Side-chain replacements in a nanobody against an NlpC/P60 family protein

The target was an NlpC/P60 family protein from Nonomuraea pusilla.

Target sequence: MSKRGIPYVWGGTTDRGYDCSGLTLKAYAAAGIELPRTAEEQYNAFTRKIAWDDLKPGDLVFFHGLGHVGMISRPGYMVHAPHTGDVVKEEQLSAWRKDSFVGAVRPDRKGVERWAQIQKQRRAPAPAMPTATL

Starting nanobody, numbered sequentially: QVQLQESGGGLVQAGGSLRLSCAASGSTSSIFAMGWYRQAPGKEREQVAGIIFGVLPFYADSVKGRFTISRDNDTVYLQMNSLKPEDTAVYYCAANTFDFRGGSYGYEYWGQGTQVTVSS

Structure prediction before any mutation:
Amino acid sequence: MSKRGIPYVWGGTTDRGYDCSGLTLKAYAAAGIELPRTAEEQYNAFTRKIAWDDLKPGDLVFFHGLGHVGMISRPGYMVHAPHTGDVVKEEQLSAWRKDSFVGAVRPDRKGVERWAQIQKQRRAPAPAMPTATL
Amino acid sequence: QVQLQESGGGLVQAGGSLRLSCAASGSTSSIFAMGWYRQAPGKEREQVAGIIFGVLPFYADSVKGRFTISRDNDTVYLQMNSLKPEDTAVYYCAANTFDFRGGSYGYEYWGQGTQVTVSS
Repeated sequence: MSKRGIPYVWGGTTDRGYDCSGLTLKAYAAAGIELPRTAEEQYNAFTRKIAWDDLKPGDLVFFHGLGHVGMISRPGYMVHAPHTGDVVKEEQLSAWRKDSFVGAVRPDRKGVERWAQIQKQRRAPAPAMPTATL
Repeated sequence: QVQLQESGGGLVQAGGSLRLSCAASGSTSSIFAMGWYRQAPGKEREQVAGIIFGVLPFYADSVKGRFTISRDNDTVYLQMNSLKPEDTAVYYCAANTFDFRGGSYGYEYWGQGTQVTVSS
């Protein structure tokens, strides 16, 4: 249907690092959904897991024991930051990606609200502020 | 760096339509997410709509079915139909690029805003 593709190569050449979970977090600002910072937290924040055959645009997809996250851009494709020093790109999901697939989540506002409440209840008491800190 | 300039605001009767535009300039090839916020007098700024990768739209519940976000090249549009007096606000365009240096939530680039006034 749409002929508008996301460019195959998105990012610049910087060595500052396109953090995989930072990319997903910045993308979901457009949805008004504040994702947790790390890939593992993003996976754990949403209890509903999406199967490989049910992936839809917007789903977060996880690989390599939650070491990597991307975001489905269109059927059969994801956008991700592959690693520090590489460009953000749209990649076709192949059989070898399926082999390393850990799972997927579909972020929503209620899920992040639930996650925030759970973290508040589990949070260790805030450390005392040093009295000499200026 | 990216600069954003909104246009298309104005005065319109309730039930009418407006189309807002947000033209991006500067290092625009790395823009991957854009959105619209609005702020009415005495109220907090609220997100209205956003678009990820130019193809994945999201909407606040208050505007679903009435507003449509789209992107064409470096311009993002907000088509606003069936406007109501409570839609009166300054509308701001915002964007994120792949040049970000951290993982903080939110948008890094903002426009100056365009006034939308819906009279009853």

All structures and binding effects described here were computed, and none was measured.

The first design changed phenylalanine 53 to glycine in CDR2 and phenylalanine 98 to tyrosine in CDR3. Predicted binding suffered greatly against the starting nanobody, which remained the template. Phe53 had rested on the target's Trp10, Met71, Ser73 and Val79, whereas glycine, lacking a side chain, made no lasting contact. The binder shifted, and Tyr98 kept the target's Leu23 and Val88 but lost Trp10 and Tyr18. Either replacement could have been responsible.

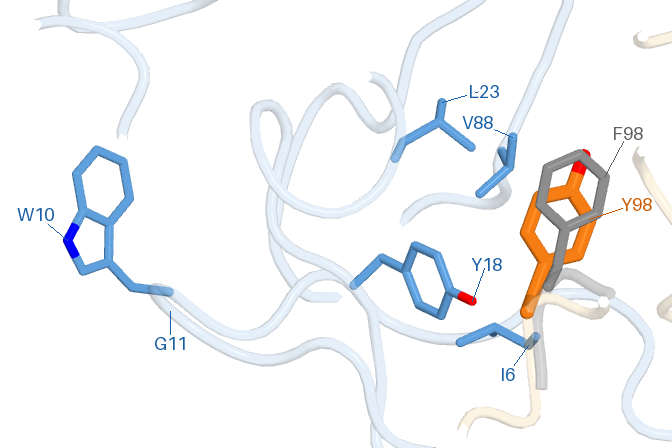
Phenylalanine 98 to tyrosine, with the old side chain gray, the new one orange, and target residues including Trp10, Tyr18, Leu23 and Val88 blue. Only one of the repeated predictions is pictured each time, with dashes for its possible hydrogen bonds; the description keeps to bonds found in a majority of the models.

Changing phenylalanine 100 to threonine and glycine 103 to asparagine, both in CDR3, made the binder stick less tightly in the prediction. Phe100 had lain against the target's Tyr18, Leu23 and Lys26, while Gly103 only grazed Leu25 and Arg37. Neither new residue held a contact, and the binder moved. Threonine was probably too short to stand in for the ring.

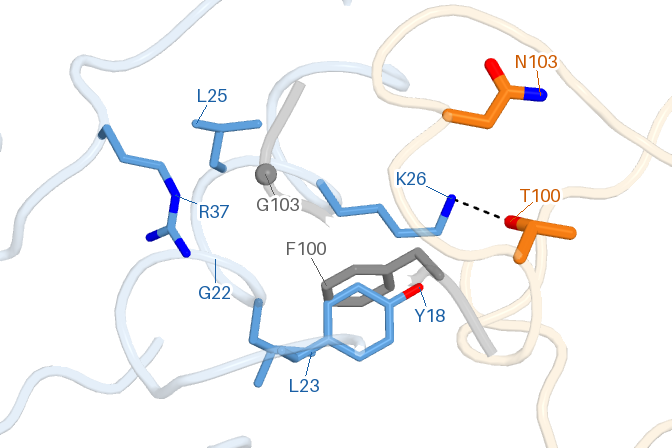
Phenylalanine 100 to threonine and glycine 103 to asparagine, near target Tyr18, Leu23, Lys26 and Arg37.

Following phenylalanine 53 to tyrosine and phenylalanine 58 to glutamate in CDR2, the modelled complex was far less stable. No reliable binding arrangement emerged, leaving only the old contacts to reason from. A hydroxyl may have fitted poorly beside the target's Met71 and Val79, or a charge may have been unwelcome where Phe58 had covered the target's Ala31.

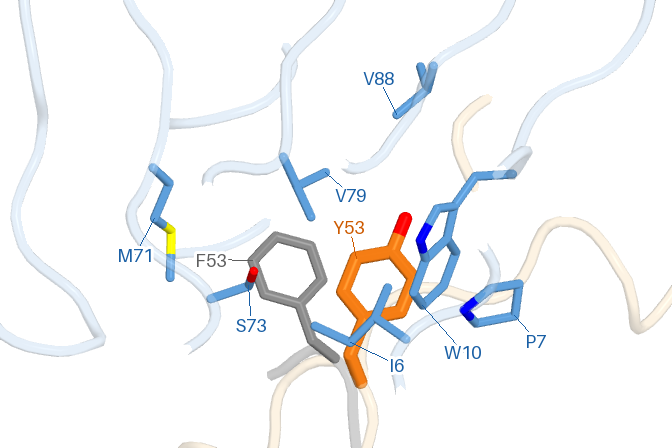
Phenylalanine 53 to tyrosine, overlaid on the template's pose, near target Trp10, Met71, Ser73 and Val79.

Versus the template, a design changing isoleucine 52 to serine and phenylalanine 100 to tryptophan was predicted to bind far worse. It could not be placed confidently on the target. Ile52, in CDR2, had bridged the target's helical Ala27 and Ala30 and strand residue Met71, a nonpolar patch that small, polar serine would cover poorly. Tryptophan may also have been too bulky for the site of Phe100.

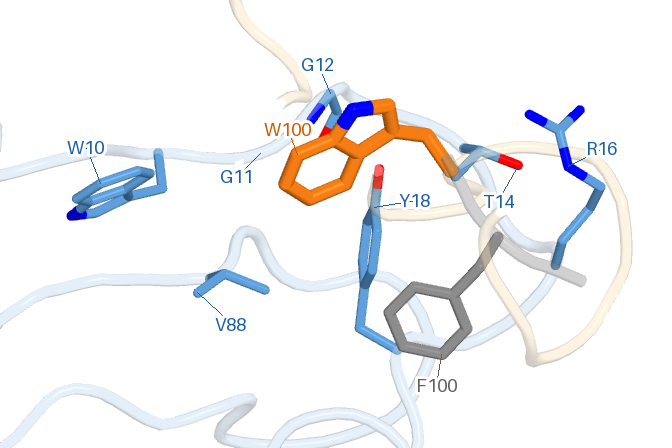
Phenylalanine 100 to tryptophan, overlaid on the template's pose, near target Trp10, Arg16 and Tyr18.

For phenylalanine 32 to glutamate in CDR1, with phenylalanine 98 to asparagine, the computed effect on binding was strongly unfavorable. Phe32 had leaned on the target's Leu23, Lys26 and Ala27. In a shifted pose, Glu32 formed a salt bridge with Lys26 and a hydrogen bond to Tyr18, while Asn98 moved to the target's Thr14 and Arg16. Polar groups give up bound water to make such contacts, which may explain why these did not compensate for the lost nonpolar packing.

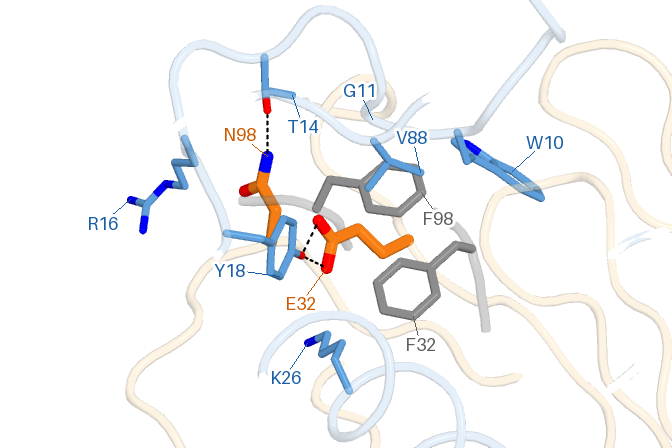
Phenylalanine 98 to asparagine and phenylalanine 32 to glutamate, near target Thr14, Arg16, Tyr18 and Lys26.

With phenylalanine 53 to glycine and serine 104 to tyrosine in CDR3, predicted binding suffered badly, and no dependable pose was found. Ser104 had hydrogen-bonded to the target's Lys26 through its backbone, which tyrosine could in principle also do. Glycine again removed the ring that had covered the target's Met71 and Val79, making it the likelier cause, though it was not tested alone.

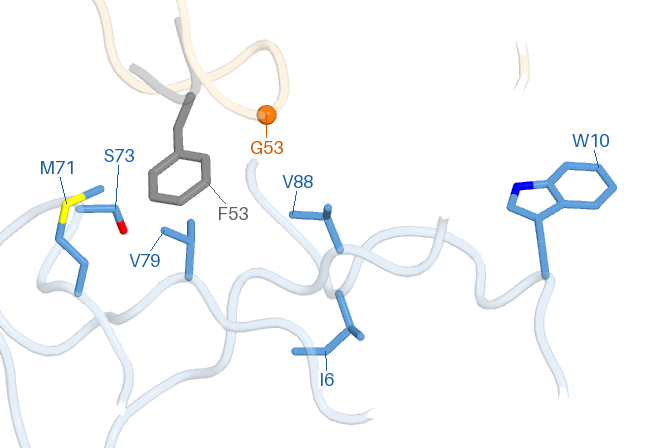
Phenylalanine 53 to glycine, near target Trp10, Met71, Ser73 and Val79.

Replacing glycine 54 with serine in CDR2 and glycine 106 with tyrosine in CDR3 left the binder with a much weaker predicted grip and no credible placement. Gly54 had made no regular contact, and Gly106 only brushed the target's Lys26 and Ala29, so lost contacts explained little. Glycine permits tight turns and close approaches, and either loop may have needed that freedom.

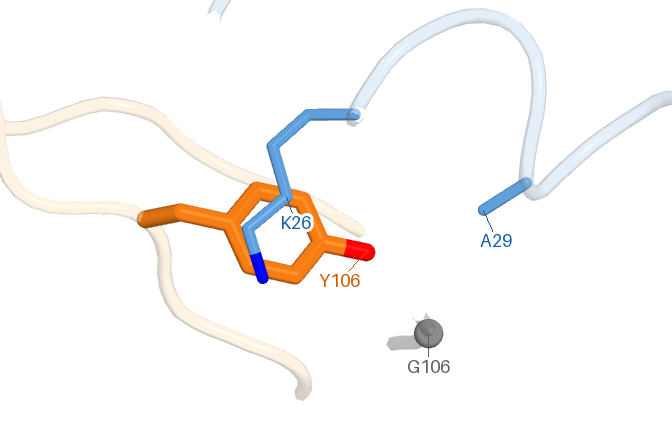
Glycine 106 to tyrosine, overlaid on the template's pose, near target Lys26 and Ala29.

After leucine 56 to tyrosine in CDR2 and arginine 101 to serine in CDR3, the computed complex was much less stable, with no trustworthy pose. Leu56 had sat against the target's Pro57, where tyrosine may have been too large. Arg101 had packed against the target's Arg16 despite their like charges, so serine would have removed some packing along with any repulsion.

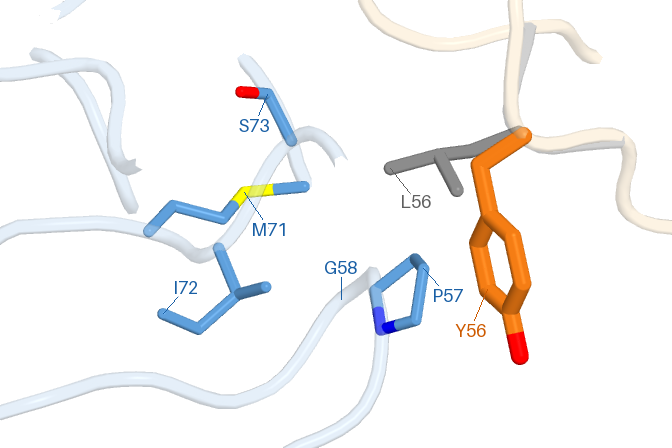
Leucine 56 to tyrosine, overlaid on the template's pose, near target Pro57, Met71 and Ser73.

Compared with the template, isoleucine 52 to phenylalanine together with phenylalanine 53 to tyrosine was expected to bind far worse. The binder's position was again unresolved. Both replacements enlarged side chains that had shared the target's Met71, so crowding was plausible. Position 52 apparently needed the right shape as well as nonpolar character, although Tyr53 could have accounted for the result.

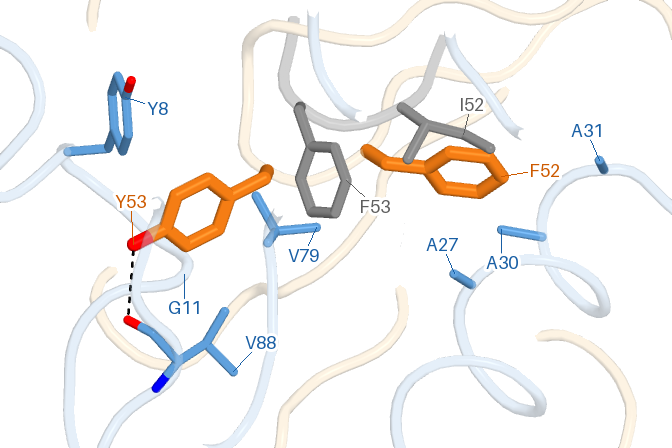
Phenylalanine 53 to tyrosine and isoleucine 52 to phenylalanine, near target Ala27, Ala30 and Val79.

For phenylalanine 98 to serine with glutamate 108 to aspartate, both in CDR3, the predicted effect on binding was favorable, and this design became the template. Phe98 had contacted the target's Trp10, Tyr18, Leu23 and Val88, while Ser98 touched only Val88. Asp108 kept the salt bridge to the target's Lys26 but lost the glutamate's packing there. Elsewhere, the backbone of the binder's Gly102 gained a hydrogen bond to the target's Arg37, and the binder's Arg101 no longer brought its charge close to the target's Arg16. The contacts did not fully explain the gain, but the smaller side chains may have let CDR3 settle more comfortably.

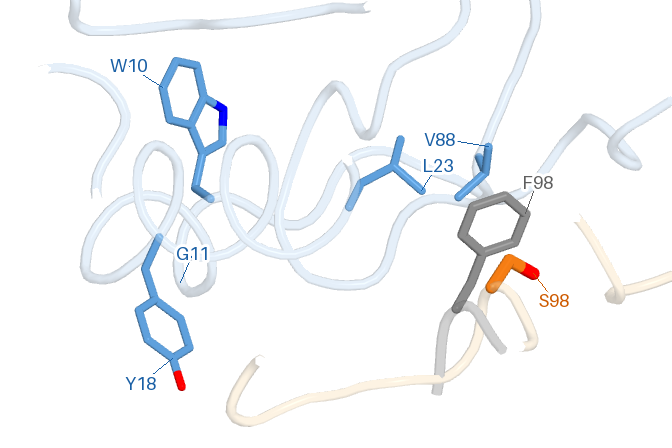
Phenylalanine 98 to serine, near target Trp10, Tyr18, Leu23 and Val88.

When serine 98 went to leucine and tyrosine 105 to glutamine in CDR3, predicted binding suffered relative to this new template. Leu98, like serine, packed only on the target's Val88. Tyr105 had spread across the target's Ala29, Ile33 and Glu34, whereas glutamine merely skimmed Lys26 and Ala29. The binder shifted, and its Phe100 lost the target's Gly22 and Leu23. Losing the broad tyrosine face probably mattered, though leucine may have contributed.

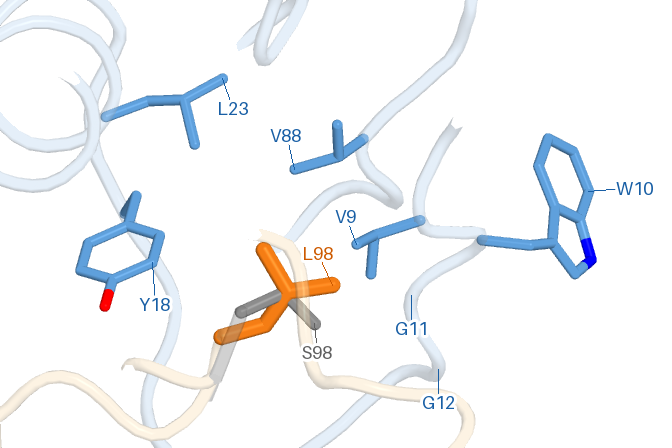
Serine 98 to leucine, with the template overlaid on the new pose, near target Trp10, Leu23 and Val88.

Changing valine 55 to histidine and leucine 56 to isoleucine in CDR2 made the binder stick more tightly in the prediction, and both replacements joined the template. Val55 had scarcely reached the target's Ser73, whereas the longer, polar histidine hydrogen-bonded to its backbone. Ile56 preserved the packing on the target's Pro57. The binder's Gly50 gained a backbone-to-backbone hydrogen bond with the target's Ala30, and its Phe58 reached Tyr28, although framework Gln47 lost hydrogen bonds to the target's Ala29 and Gly32. Histidine offered the most direct explanation, but the pair was never separated.

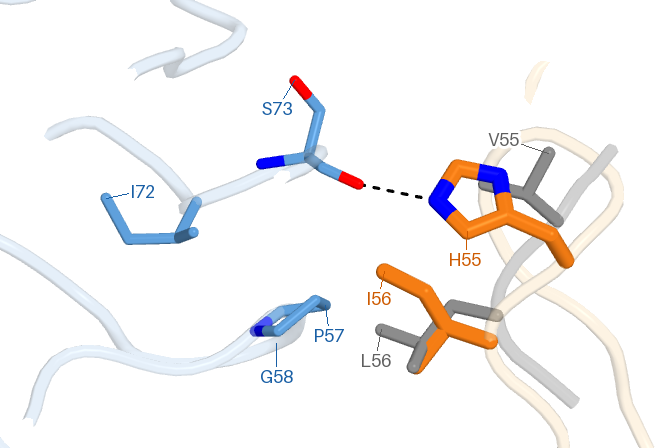
Leucine 56 to isoleucine and valine 55 to histidine, near target Pro57 and Ser73.

Following phenylalanine 32 to valine and phenylalanine 100 to tyrosine, the modelled complex was less stable. In the current template, Phe32 reached the target's Trp10, Tyr18, Leu23, Lys26 and Ala27, while valine retained only Leu23 and Ala27. Tyr100 kept the target's Tyr18 and Lys26 but lost Gly22, and the binder's Gly50 lost its hydrogen bond. New contacts from the binder's Ile31 and Ala33 apparently did not make up for this.

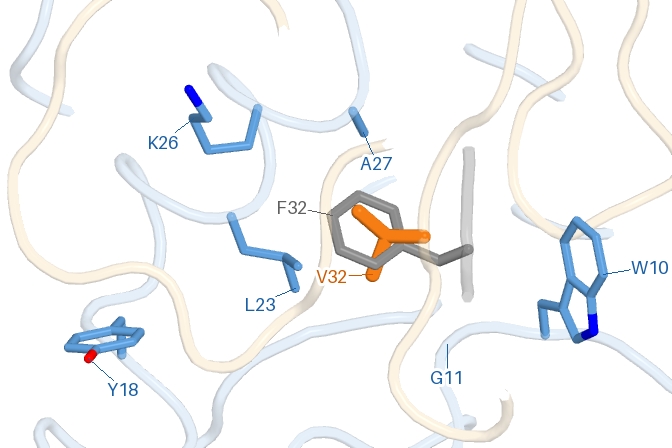
Phenylalanine 32 to valine, near target Trp10, Tyr18, Leu23, Lys26 and Ala27.

Against the same template, glycine 50 to aspartate in CDR2 with phenylalanine 100 to tyrosine was predicted to bind far worse, with no convincing pose. Gly50 had lain close enough to the target's Ala30 for their backbones to hydrogen-bond, probably leaving little room for a charged side chain. Because Tyr100 had allowed a pose in the previous design, aspartate was the stronger suspect.

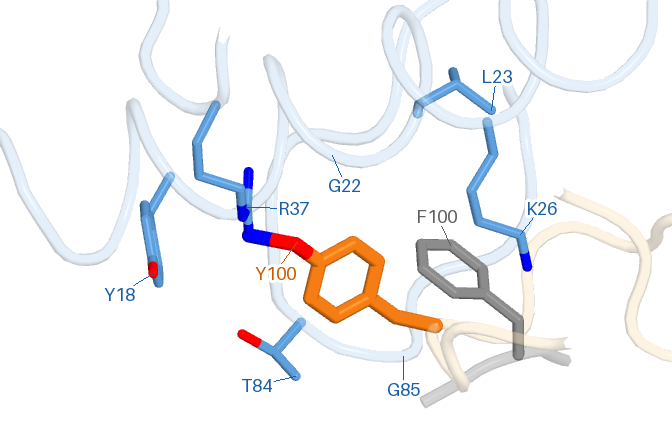
Phenylalanine 100 to tyrosine, near target Tyr18, Gly22, Leu23 and Lys26.

The computed effect of phenylalanine 32 to lysine with isoleucine 52 to threonine was strongly unfavorable, and the binder found no well-defined position. Lysine would have put a positive charge near the target's Lys26 in place of a well-packed ring. Threonine is branched like isoleucine but shorter and polar, and probably suited the target's Ala27, Ala30 and Met71 less well.

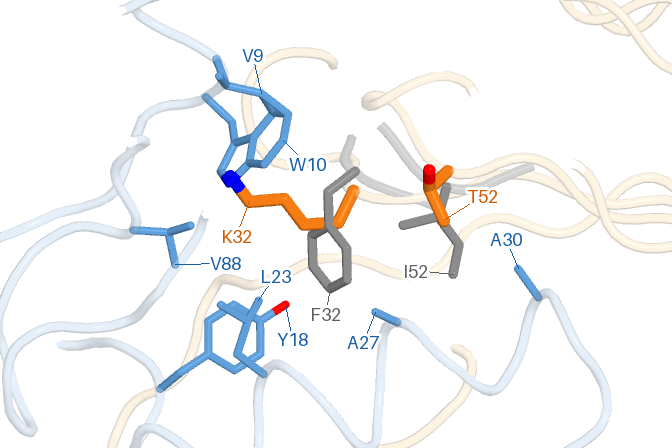
Isoleucine 52 to threonine and phenylalanine 32 to lysine, overlaid on the template's pose, near target Leu23, Ala27 and Ala30.

The best design overall carried His55, Ile56, Ser98 and Asp108. It had a confidently modelled interface and was predicted to bind better than the starting nanobody.

Final sequence: QVQLQESGGGLVQAGGSLRLSCAASGSTSSIFAMGWYRQAPGKEREQVAGIIFGHIPFYADSVKGRFTISRDNDTVYLQMNSLKPEDTAVYYCAANTSDFRGGSYGYDYWGQGTQVTVSS

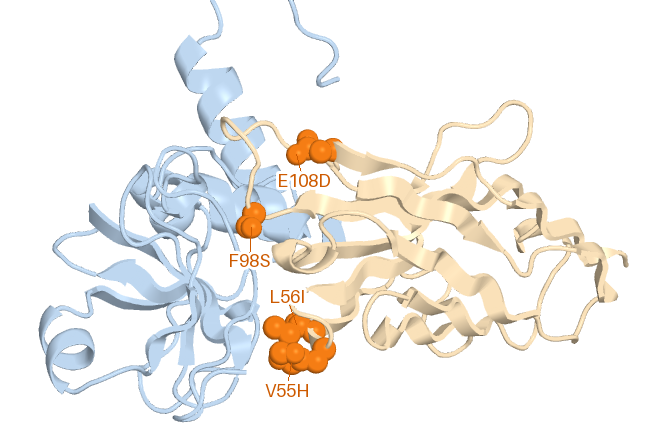
The final complex, with the target pale blue, the binder pale orange and the side chains that differ from the start as orange spheres.

The predictions favored a binder that covered the target's helix from Gly22 to Ala31, and the neighboring Met71 and Val79, with closely fitting nonpolar side chains. On the binder, these were phenylalanines at 32, 53, 58 and 100, isoleucine at 52 and tyrosine at 105. Around them, the best design placed histidine at 55 for the target's Ser73 backbone, isoleucine at 56 for Pro57 and aspartate at 108 for Lys26. Serine suited position 98, and in the final model it packed on the target's Trp10 and Val88 and hydrogen-bonded to the Gly11 backbone. The binder's Arg101 was again near the target's Arg16 in that model, so this like-charge pairing appeared tolerable.

The predictions disfavored designs that put charges at binder positions 32, 50 or 58, changed the size or polarity of 52, 53 or 100, or replaced the glycines at 54 and 106. Because every replacement came with a partner, each of these preferences remained an inference.